# Substitutions in an antibody against an Orientia COQ10 START domain protein

The target is the coenzyme Q-binding protein COQ10 START domain-containing protein from Orientia, or possibly one domain of it.

Target sequence: MLFFNKAKILPYSAKHLYQLVLDIESYPQFIPYCSAAEIVKKNHELIVADLTVKFGLCYDKYRSLVMPQCNGKDYSIIVKSTEGPILYLSNIWKFQSHEQNTLVTLDLKFTLKSIILEKILKLVADDVACKTMTAFENRAKKIYGKTF

Starting antibody Fv: VH: QVQLQQSDAELVKPGASVKISCKASGYTGTAPRIHWVKQKPEQGLEWIGYIYTNSGNTKYNEKFKGKATLTADKSSSTAYMQLNSLTSEDSAVYFCKMNPRYYWGQGTTLTVSS VL: DIVMTQSQKFMSTSLGNRVSVTCKASQNISIYLAWFQQKPGQSPKTLIYSADDRHSGVPDRFTGSGSGTDFTLTINNVQSEDLAEYFCQQDFDRPDTFGGGTKLEIK

The predicted pose of the binder on its target:
């Protein structure tokens, strides 16, 4: 099982950052290695989305179960997948108000069916997590950083 | 400033096709998601679909599949909507709009005259 | 499809008053509700997005409220330029859908 966590304070509201992460249809525009995203089913408790990941000449499609949660002014998003190349995936986003900013926490746990692939990903995982957080921050700046 | 400039009004005969354009300008960074909306005075507003101008990826309202075809030219940030087999029911004002920041084009009036 | 209902098609008021335009969704749409204004012969202008976020350049006398299924656009200190039709729109689930509109007249 691989574990990754990242935390960053961003100068945007928890509401806006939460909405940004829930805008799954936009992921192919800014998320590294994401080439397609399709909403299969959606209600206020559950989003079922199919994501396509392309890395070089290889691609794979996996289904994510996305469970948004609100508790007062704090937001969280729980993401799970158990299909395709994935034995177990759990990803938790947290958005906690911190003065005029938001503390964004990303916790990722996963196990792949291939032990060899899992070992390879362990070697590069911090770089991928950094690139993903940077992509998210750059998207937030483009959408919420300046008014039109 | 962000602007969505649509092509001019069209007067066409039944059975023809028309192609309406929507050019985004004053927008920096990532190519926009352009949505298309039909408005008839007595029937209100209907969502047709969207296109990402960089990838060409689309999503359609089932009601408009076969009627509308969305395309884009990523180099010019221009989205296109083609309407086929026109009838008087297609007479409406058509708007493009940008998401997520919710800017609207000026509208393109289509009149299908029999 | 999610049905958006604006129960009042027509409203009349005087300058300086407060009016409330309501919109009801057929299912929970969280906060994914926008309000826009349309004057005759013009394109829509977005007032509010995400239920209560004011769009750029919109006067603060326009406020949005609500979540889930019940939403309200409140116009304080109504001005003559507020003569228009007001629509709600959900973008929670595809297809996007619109309310039938509420026409505001000012005496």
């Amino acid at each position: 099982m691989l574990f990754f966590n990242k935390a960053k304070i961003l100068p945007y509201s928890a509401k806006h950052l939460y909405q940004l992460v829930l805008d799954i249809e936009s992921y192919p525009q800014f998320i590294p290695y994401c080439s397609a995203a399709e909403i299969v089913k959606k209600n206020h408790e559950l989003i079922v989305a199919d994501l396509t990941v392309k890395f070089g000449l290889c691609y794979d499609k996996y289904r994510s179960l996305v469970m948004p949660q609100c508790n007062g002014k704090d937001y969280s998003i729980i993401v799970k997948s158990t299909e395709g190349p994935i034995l177990y995936l759990s990803n938790i986003w947290k958005f906690q108000s911190h003065e005029q900013n938001t503390l964004v926490t990303l916790d990722l746990k996963f196990t792949l069916k291939s032990i060899i692939l899992e070992k390879i990903l362990k070697l590069v995982a911090d770089d991928v997590a950094c690139k993903t957080m940077t992509a998210f921050e750059n998207r937030a700046k483009k959408i919420y950083g300046k008014t039109f | 400033q962000v602007q969505l400039q649509q092509s001019d009004a069209e007067l066409v005969k039944p059975g023809a096709s028309v192609k309406i354009s929507c050019k985004a300008s004053g927008y920096t960074g990532t190519a926009p998601r352009i949505h298309w909306v039909k408005q008839k005075p007595e029937q209100g507003l209907e969502w047709i679909g969207y296109i990402y101008t960089n990838s060409g990826n689309t999503k359609y309202n089932e009601k408009f599949k076969g009627k509308a075809t969305l395309t884009a030219d990523k180099s010019s940030s221009t989205a296109y909507m083609q309407l086929n087999s026109l009838t008087s029911e297609d007479s409406a004002v058509y708007f493009c709009k940008m998401n997520p920041r919710y800017y609207w084009g000026q509208g393109t009036t289509l009149t299908v005259s029999s | 499809d999610i049905v958006m209902t604006q129960s009042q098609k027509f409203m009349s008021t005087s300058l300086g008053n407060r009016v409330s335009v309501t919109c009801k969704a057929s299912q929970n749409i969280s906060i994914y509700l926008a309000w826009f204004q349309q004057k005759p012969g013009q394109s829509p202008k977005t007032l509010i997005y995400s239920a209560d976020d004011r769009h750029s350049g919109v006067p603060d006398r326009f406020t949005g409220s609500g979540s889930g299924t019940d939403f309200t656009l409140t116009i304080n200190n109504v001005q003559s330029e507020d003569l228009a039709e007001y629509f709600c729109q959900q973008d929670f689930d595809r297809p996007d859908t619109f309310g039938g509109g509420t026409k505001l007249e000012i005496k």

The site comprises the target's helical residues K15, H16, Q19, L22, E25, S26, Q29, R139, K142 and I143, strand residues K42 and N43, and loop residues D23 and H44. Binder residues are marked VH or VL, and unmarked residues belong to the target. Numbering is sequential along each chain rather than following an antibody scheme.

All structures and outcomes here are computed, not measured, so real binding may differ. Each round is compared with the baseline, the best design so far, beginning with the starting Fv.

## Round 1

In the model, does VH T30P + VL D52S tighten or loosen the complex?

Prediction: It loosens the complex greatly.

In the baseline, VH T30 in CDR-H1 hydrogen bonds to K142, and VL D52 in CDR-L2 forms a salt bridge with K15. The variant cannot be placed reliably on the target, so its contacts are unknown. Proline removes a hydroxyl and constrains the backbone, while serine removes a negative charge. Either could be responsible, and neither is kept.

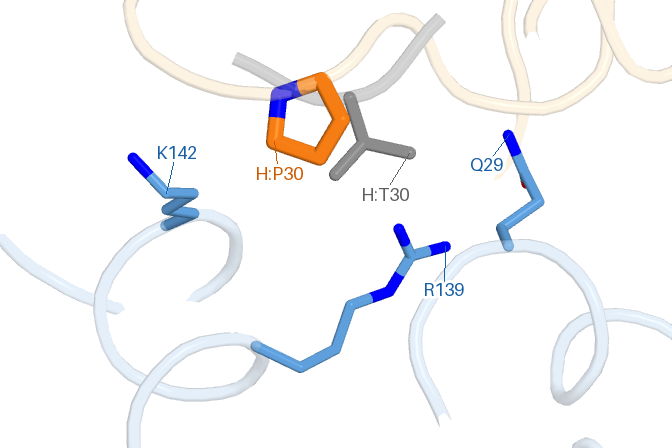
VH T30P is shown with Q29, R139 and K142, with the old side chain gray, the new one orange and target residues blue. Each close-up shows one of several predicted models, with close polar atoms joined by dashes; the text counts only contacts that most of the models share.

## Round 2

Does VH R33Q sacrifice predicted binding strength?

Prediction: Yes, a great deal of strength is lost.

VH R33 in CDR-H1 forms a salt bridge with D23. Glutamine can hydrogen bond, but it is shorter and uncharged, and the model finds no dependable binding arrangement with it. As this is the only substitution, arginine's charge and reach probably help anchor the antibody. The baseline stands.

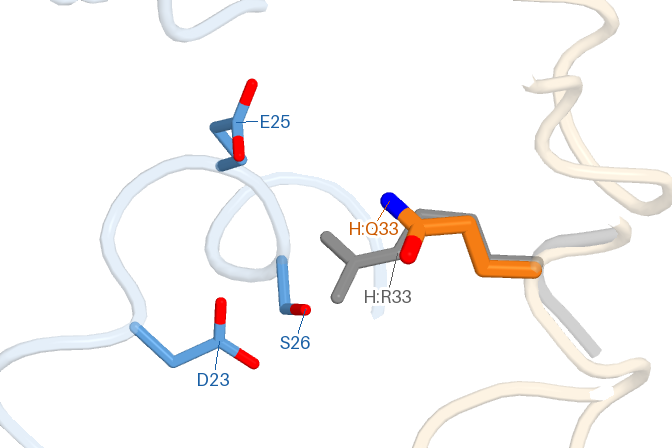
VH R33Q is shown with D23, E25 and S26, with the variant laid onto the baseline's pose.

## Round 3

Does VH R101L disrupt the modelled association with the target?

Prediction: No, association is promoted.

VH R101 in CDR-H3 rests against I143, and leucine keeps that contact. A compact nonpolar side chain plausibly suits isoleucine better than a charged one, especially on a stretch of target that also carries the positive R139 and K142. Elsewhere, VH T30 gains packing against K142, and VH Y50 loses its hydrogen bond to E25. VH R101L joins the baseline.

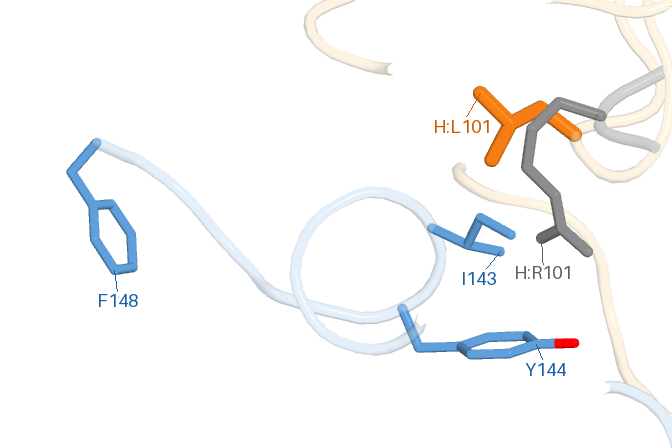
VH R101L is shown with I143, Y144 and F148.

## Round 4

Is the computed complex tighter or looser with VH Y52F + VL I31V?

Prediction: It is tighter.

In the current baseline, VH Y52 in CDR-H2 hydrogen bonds to S26 and lies against Q29. Phenylalanine lacks the hydroxyl for that bond, but its ring spreads across E25, S26 and Q29. In CDR-L1, VL I31 touches K15 and Q19, whereas the smaller valine touches only K15.

Nearby, VH Y50 gains packing against E25 and VL S50 against K15, while VH R33 loses a hydrogen bond to S26. Trimming these side chains may let the surfaces fit more closely, though neither substitution can be credited alone. Both enter the baseline.

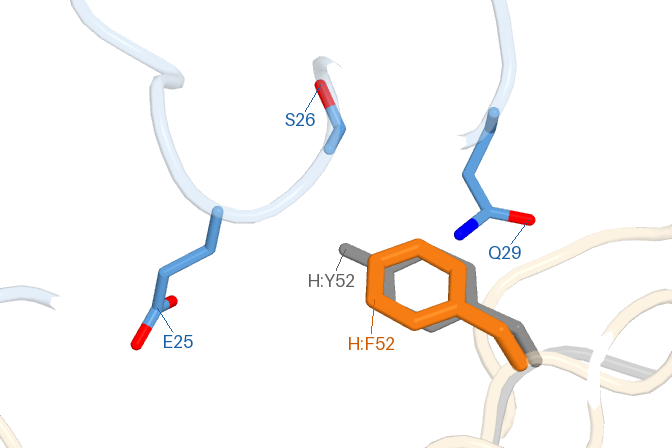
VH Y52F is shown with E25, S26 and Q29.

## Round 5

Is VH P32L + VH N54K expected to cost binding strength?

Prediction: No, strength is roughly preserved.

VH position 32 in CDR-H1 has no lasting target contact as either proline or leucine. VH N54 in CDR-H2 only grazes Q29, and the longer lysine hydrogen bonds to that residue's backbone. The new bond may be too exposed to improve on bonding with water. The baseline is unchanged.

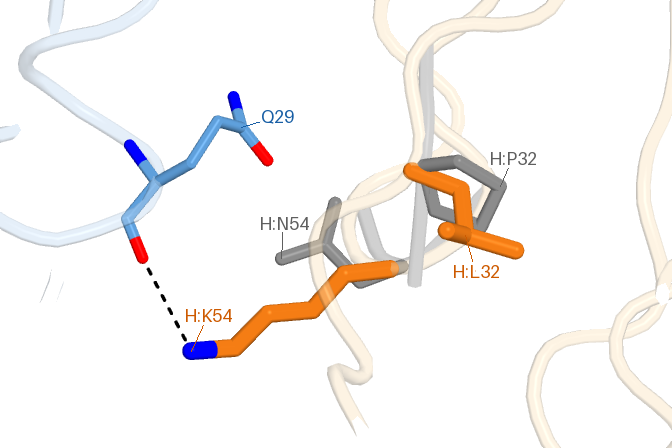
VH N54K and VH P32L are shown with Q29.

## Round 6

In the model, does VH N57R + VL R94T disrupt association?

Prediction: No, association is about the same.

VH N57 in CDR-H2 just brushes Q29, while arginine forms a salt bridge with E25. VL R94 in CDR-L3 has its own salt bridge to E25, and threonine there makes no persistent contact.

VH K59 also pairs with E25, VH R33 regains its hydrogen bond to S26, and VL D93 settles against K42, while VH Y50 loses its packing on E25. The positive charge around E25 seems to be relocated, which could explain the even result. Neither substitution is kept.

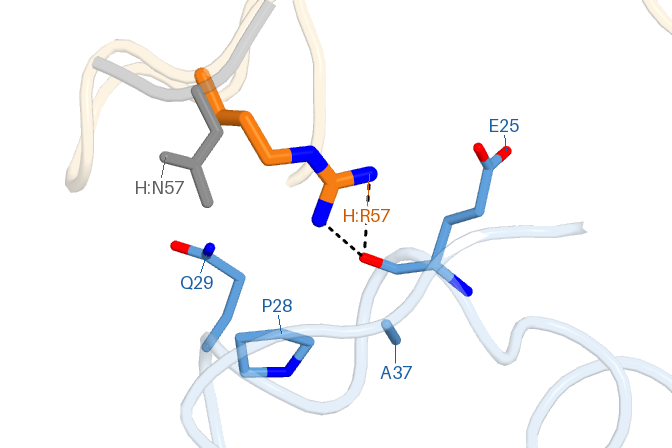
VH N57R is shown with E25, P28, Q29 and A37.

## Round 7

Does VH N57R alone tighten or loosen the modelled complex?

Prediction: Neither; the complex is about as tight as before.

With VL R94 still present, the new arginine hydrogen bonds to the backbone of S35 instead of pairing with E25. This replaces asparagine's faint contact with Q29, and VL Y49 loses its packing against H16. Arginine here appears to take whichever partner is available, without net benefit. The baseline stands.

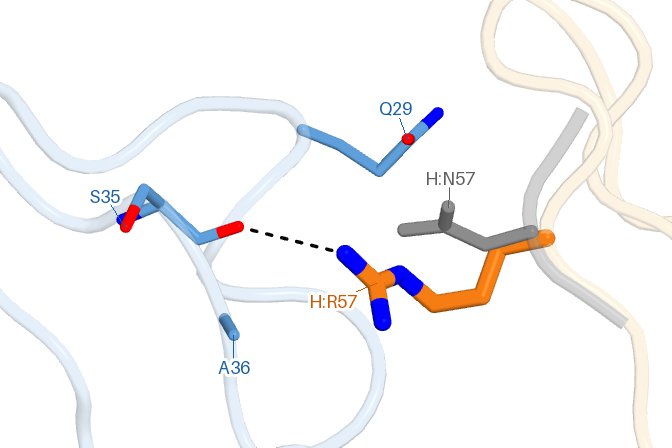
VH N57R is shown with Q29, S35 and A36.

## Round 8

Does VH P32L alone sacrifice computed binding strength?

Prediction: No, strength stays much the same.

Neither side chain engages the target consistently. The neighboring VH A31 gains contact with Q29, while VL S50 loses its packing against K15. Replacing proline may let the loop shift a little, but leucine has no target surface to cover. It is not adopted.

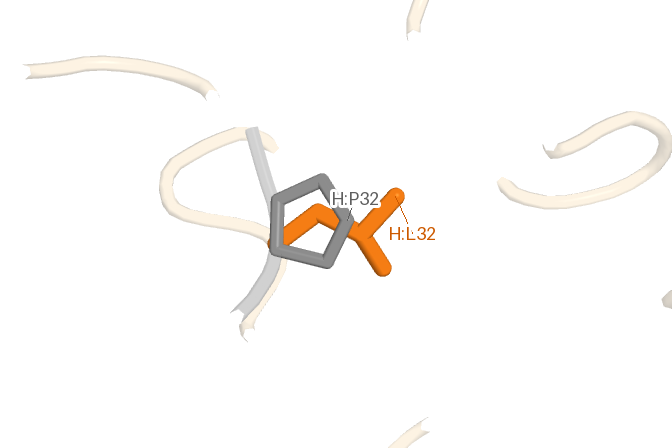
VH P32L is shown with no target residue close enough to draw.

## Round 9

Is VH N54K alone expected to disrupt association?

Prediction: No, association is essentially unaffected.

As in round 5, lysine replaces a glancing contact with Q29 by a hydrogen bond to its backbone. VL Y49 loses its packing against H16. Both halves of round 5 are therefore neutral separately, so that result does not seem to hide a gain cancelled by a loss. The baseline keeps asparagine.

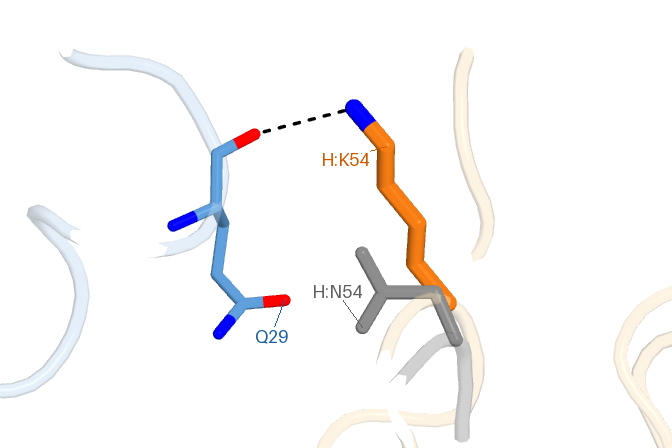
VH N54K is shown with Q29.

## Round 10

In the model, does VH L101F + VL D52S tighten or loosen the complex?

Prediction: It loosens the complex.

VH L101 sits against I143, but phenylalanine gives up that contact and only skims K142. VL S52 offers K15 a hydrogen bond in place of aspartate's salt bridge. The packing of VL Y49 against H16 and of VL S50 against K15 is also lost.

The rigid ring may fit poorly, the lost charge may matter, or both. VL D52S still permits a defined complex here, which hints at a role for VH T30P in round 1, although the baselines differ. Neither substitution is kept.

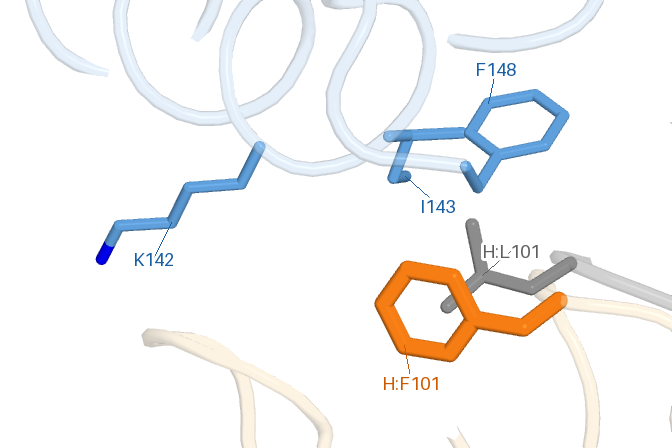
VH L101F is shown with K142, I143 and F148.

## Round 11

Does VL N28H cost any predicted binding strength?

Prediction: No, strength is about level.

VL N28 in CDR-L1 lies against H44, and histidine does the same. This loop contact seems to accept an amide or a small polar ring equally well. VL Y49 and VL S50 again lose their packing against H16 and K15, without an evident penalty. The baseline is unchanged.

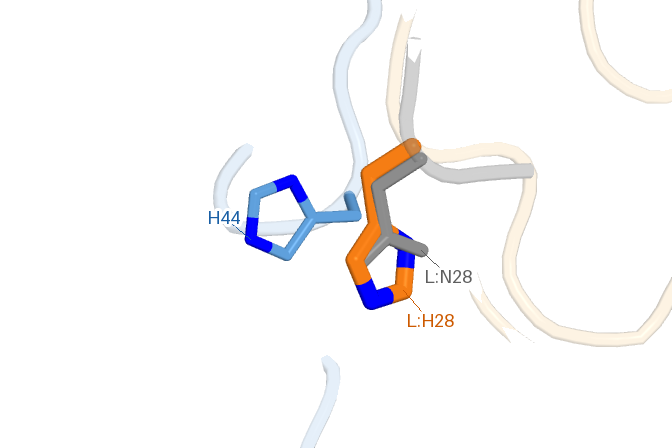
VL N28H is shown with H44.

## Round 12

Does VH P32L + VH N57R disrupt the computed association?

Prediction: No, association is practically unchanged.

Each substitution behaves much as it does alone. Leucine stays clear of the target, VH A31 gains contact with Q29, and arginine trades asparagine's light touch on Q29 for a hydrogen bond to the S35 backbone. There is no sign that they cooperate, and neither is adopted.

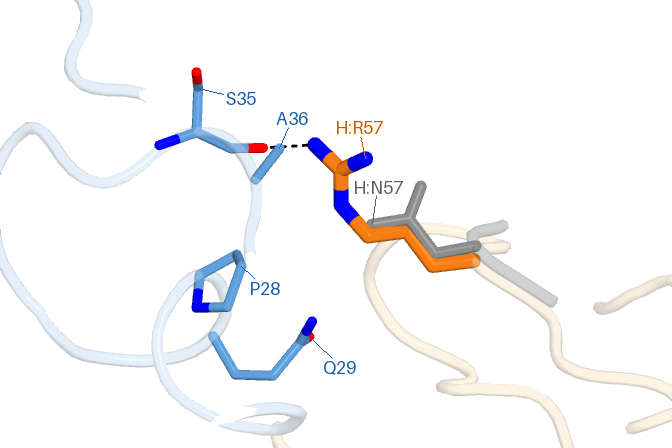
VH N57R is shown with P28, Q29, S35 and A36.

## Round 13

Is the modelled complex tighter or looser with VL Y49Q?

Prediction: It is looser.

VL Y49, a framework residue next to CDR-L2, rests against H16. Glutamine holds no stable contact, and VL S50 loses its packing against K15. Both contacts also vanish in the neutral round 11, so they do not fully explain the decline. The aromatic ring may additionally support the neighboring loop. The baseline keeps tyrosine.

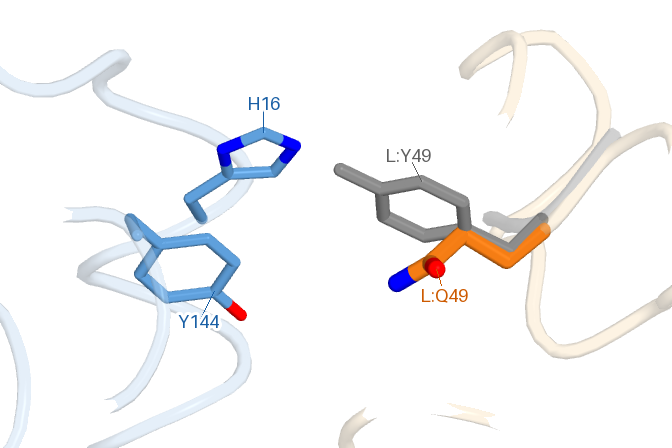
VL Y49Q is shown with H16 and Y144.

## Round 14

Is VH Y50K expected to sacrifice binding strength?

Prediction: Yes, strength is sacrificed.

VH Y50 in CDR-H2 lies against E25, and lysine replaces that packing with a salt bridge. However, VH F52 loses contact with S26, VH L101 with I143, and VL Y49 with H16. E25 already has positive partners, so another probably adds little, while removing the ring may unsettle the wider fit. The baseline stands.

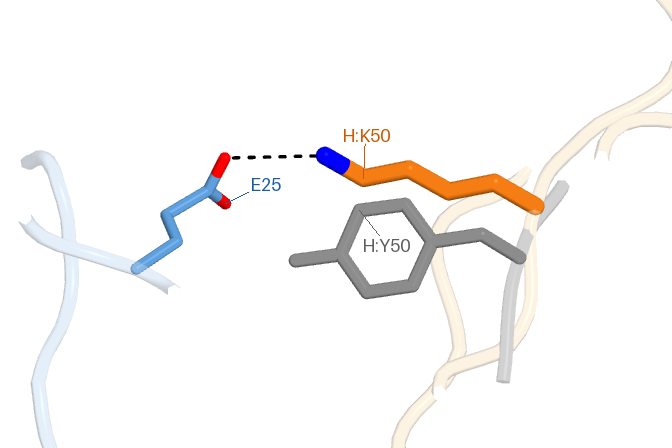
VH Y50K is shown with E25.

## The resulting design

The best design is the baseline set in round 4, carrying VH Y52F + VH R101L + VL I31V. It is predicted to bind far better than the starting Fv, and its interface is modelled with confidence.

Final sequence: VH: QVQLQQSDAELVKPGASVKISCKASGYTGTAPRIHWVKQKPEQGLEWIGYIFTNSGNTKYNEKFKGKATLTADKSSSTAYMQLNSLTSEDSAVYFCKMNPLYYWGQGTTLTVSS VL: DIVMTQSQKFMSTSLGNRVSVTCKASQNISVYLAWFQQKPGQSPKTLIYSADDRHSGVPDRFTGSGSGTDFTLTINNVQSEDLAEYFCQQDFDRPDTFGGGTKLEIK

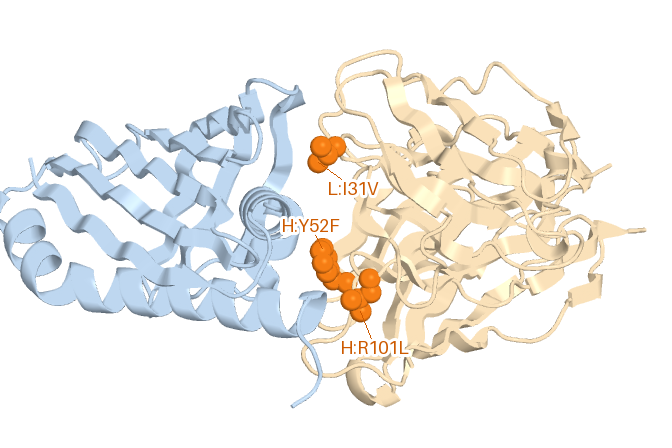
The final complex shows the target in pale blue, the binder in pale orange and side chains differing from the start as orange spheres.

## What this target wants

The predictions favor arginine at VH 33, which pairs with D23 and E25 in the final model despite lying near the positive R139. VL R94 also serves E25, though it can be given up when VH N57R is present. At the basic K15, VL D52 and VL D53 supply negative charge, with VL D53 also hydrogen bonding to H16 and VL S50 to Q19 and, through its backbone, K15.

For packing, the predictions favor leucine at VH 101 beside VH P100 against I143, and tyrosines at VH 50 and VL 49 against E25 and H16. VH F52 across E25, S26 and Q29 and VL V31 against K15 are favored as a pair. VL Y32 against Q19 and VL F92 against K42, N43 and H44 complete the interface, but are never varied.

The predictions argue against neutralizing VH R33, trading either tested tyrosine at VH 50 or VL 49 for a flexible polar side chain, or combining VL D52S with VH T30P or VH L101F. The substitutions tried at VH 32, VH 54, VH 57 and VL 28 are tolerated but bring no expected gain, even when they add a hydrogen bond.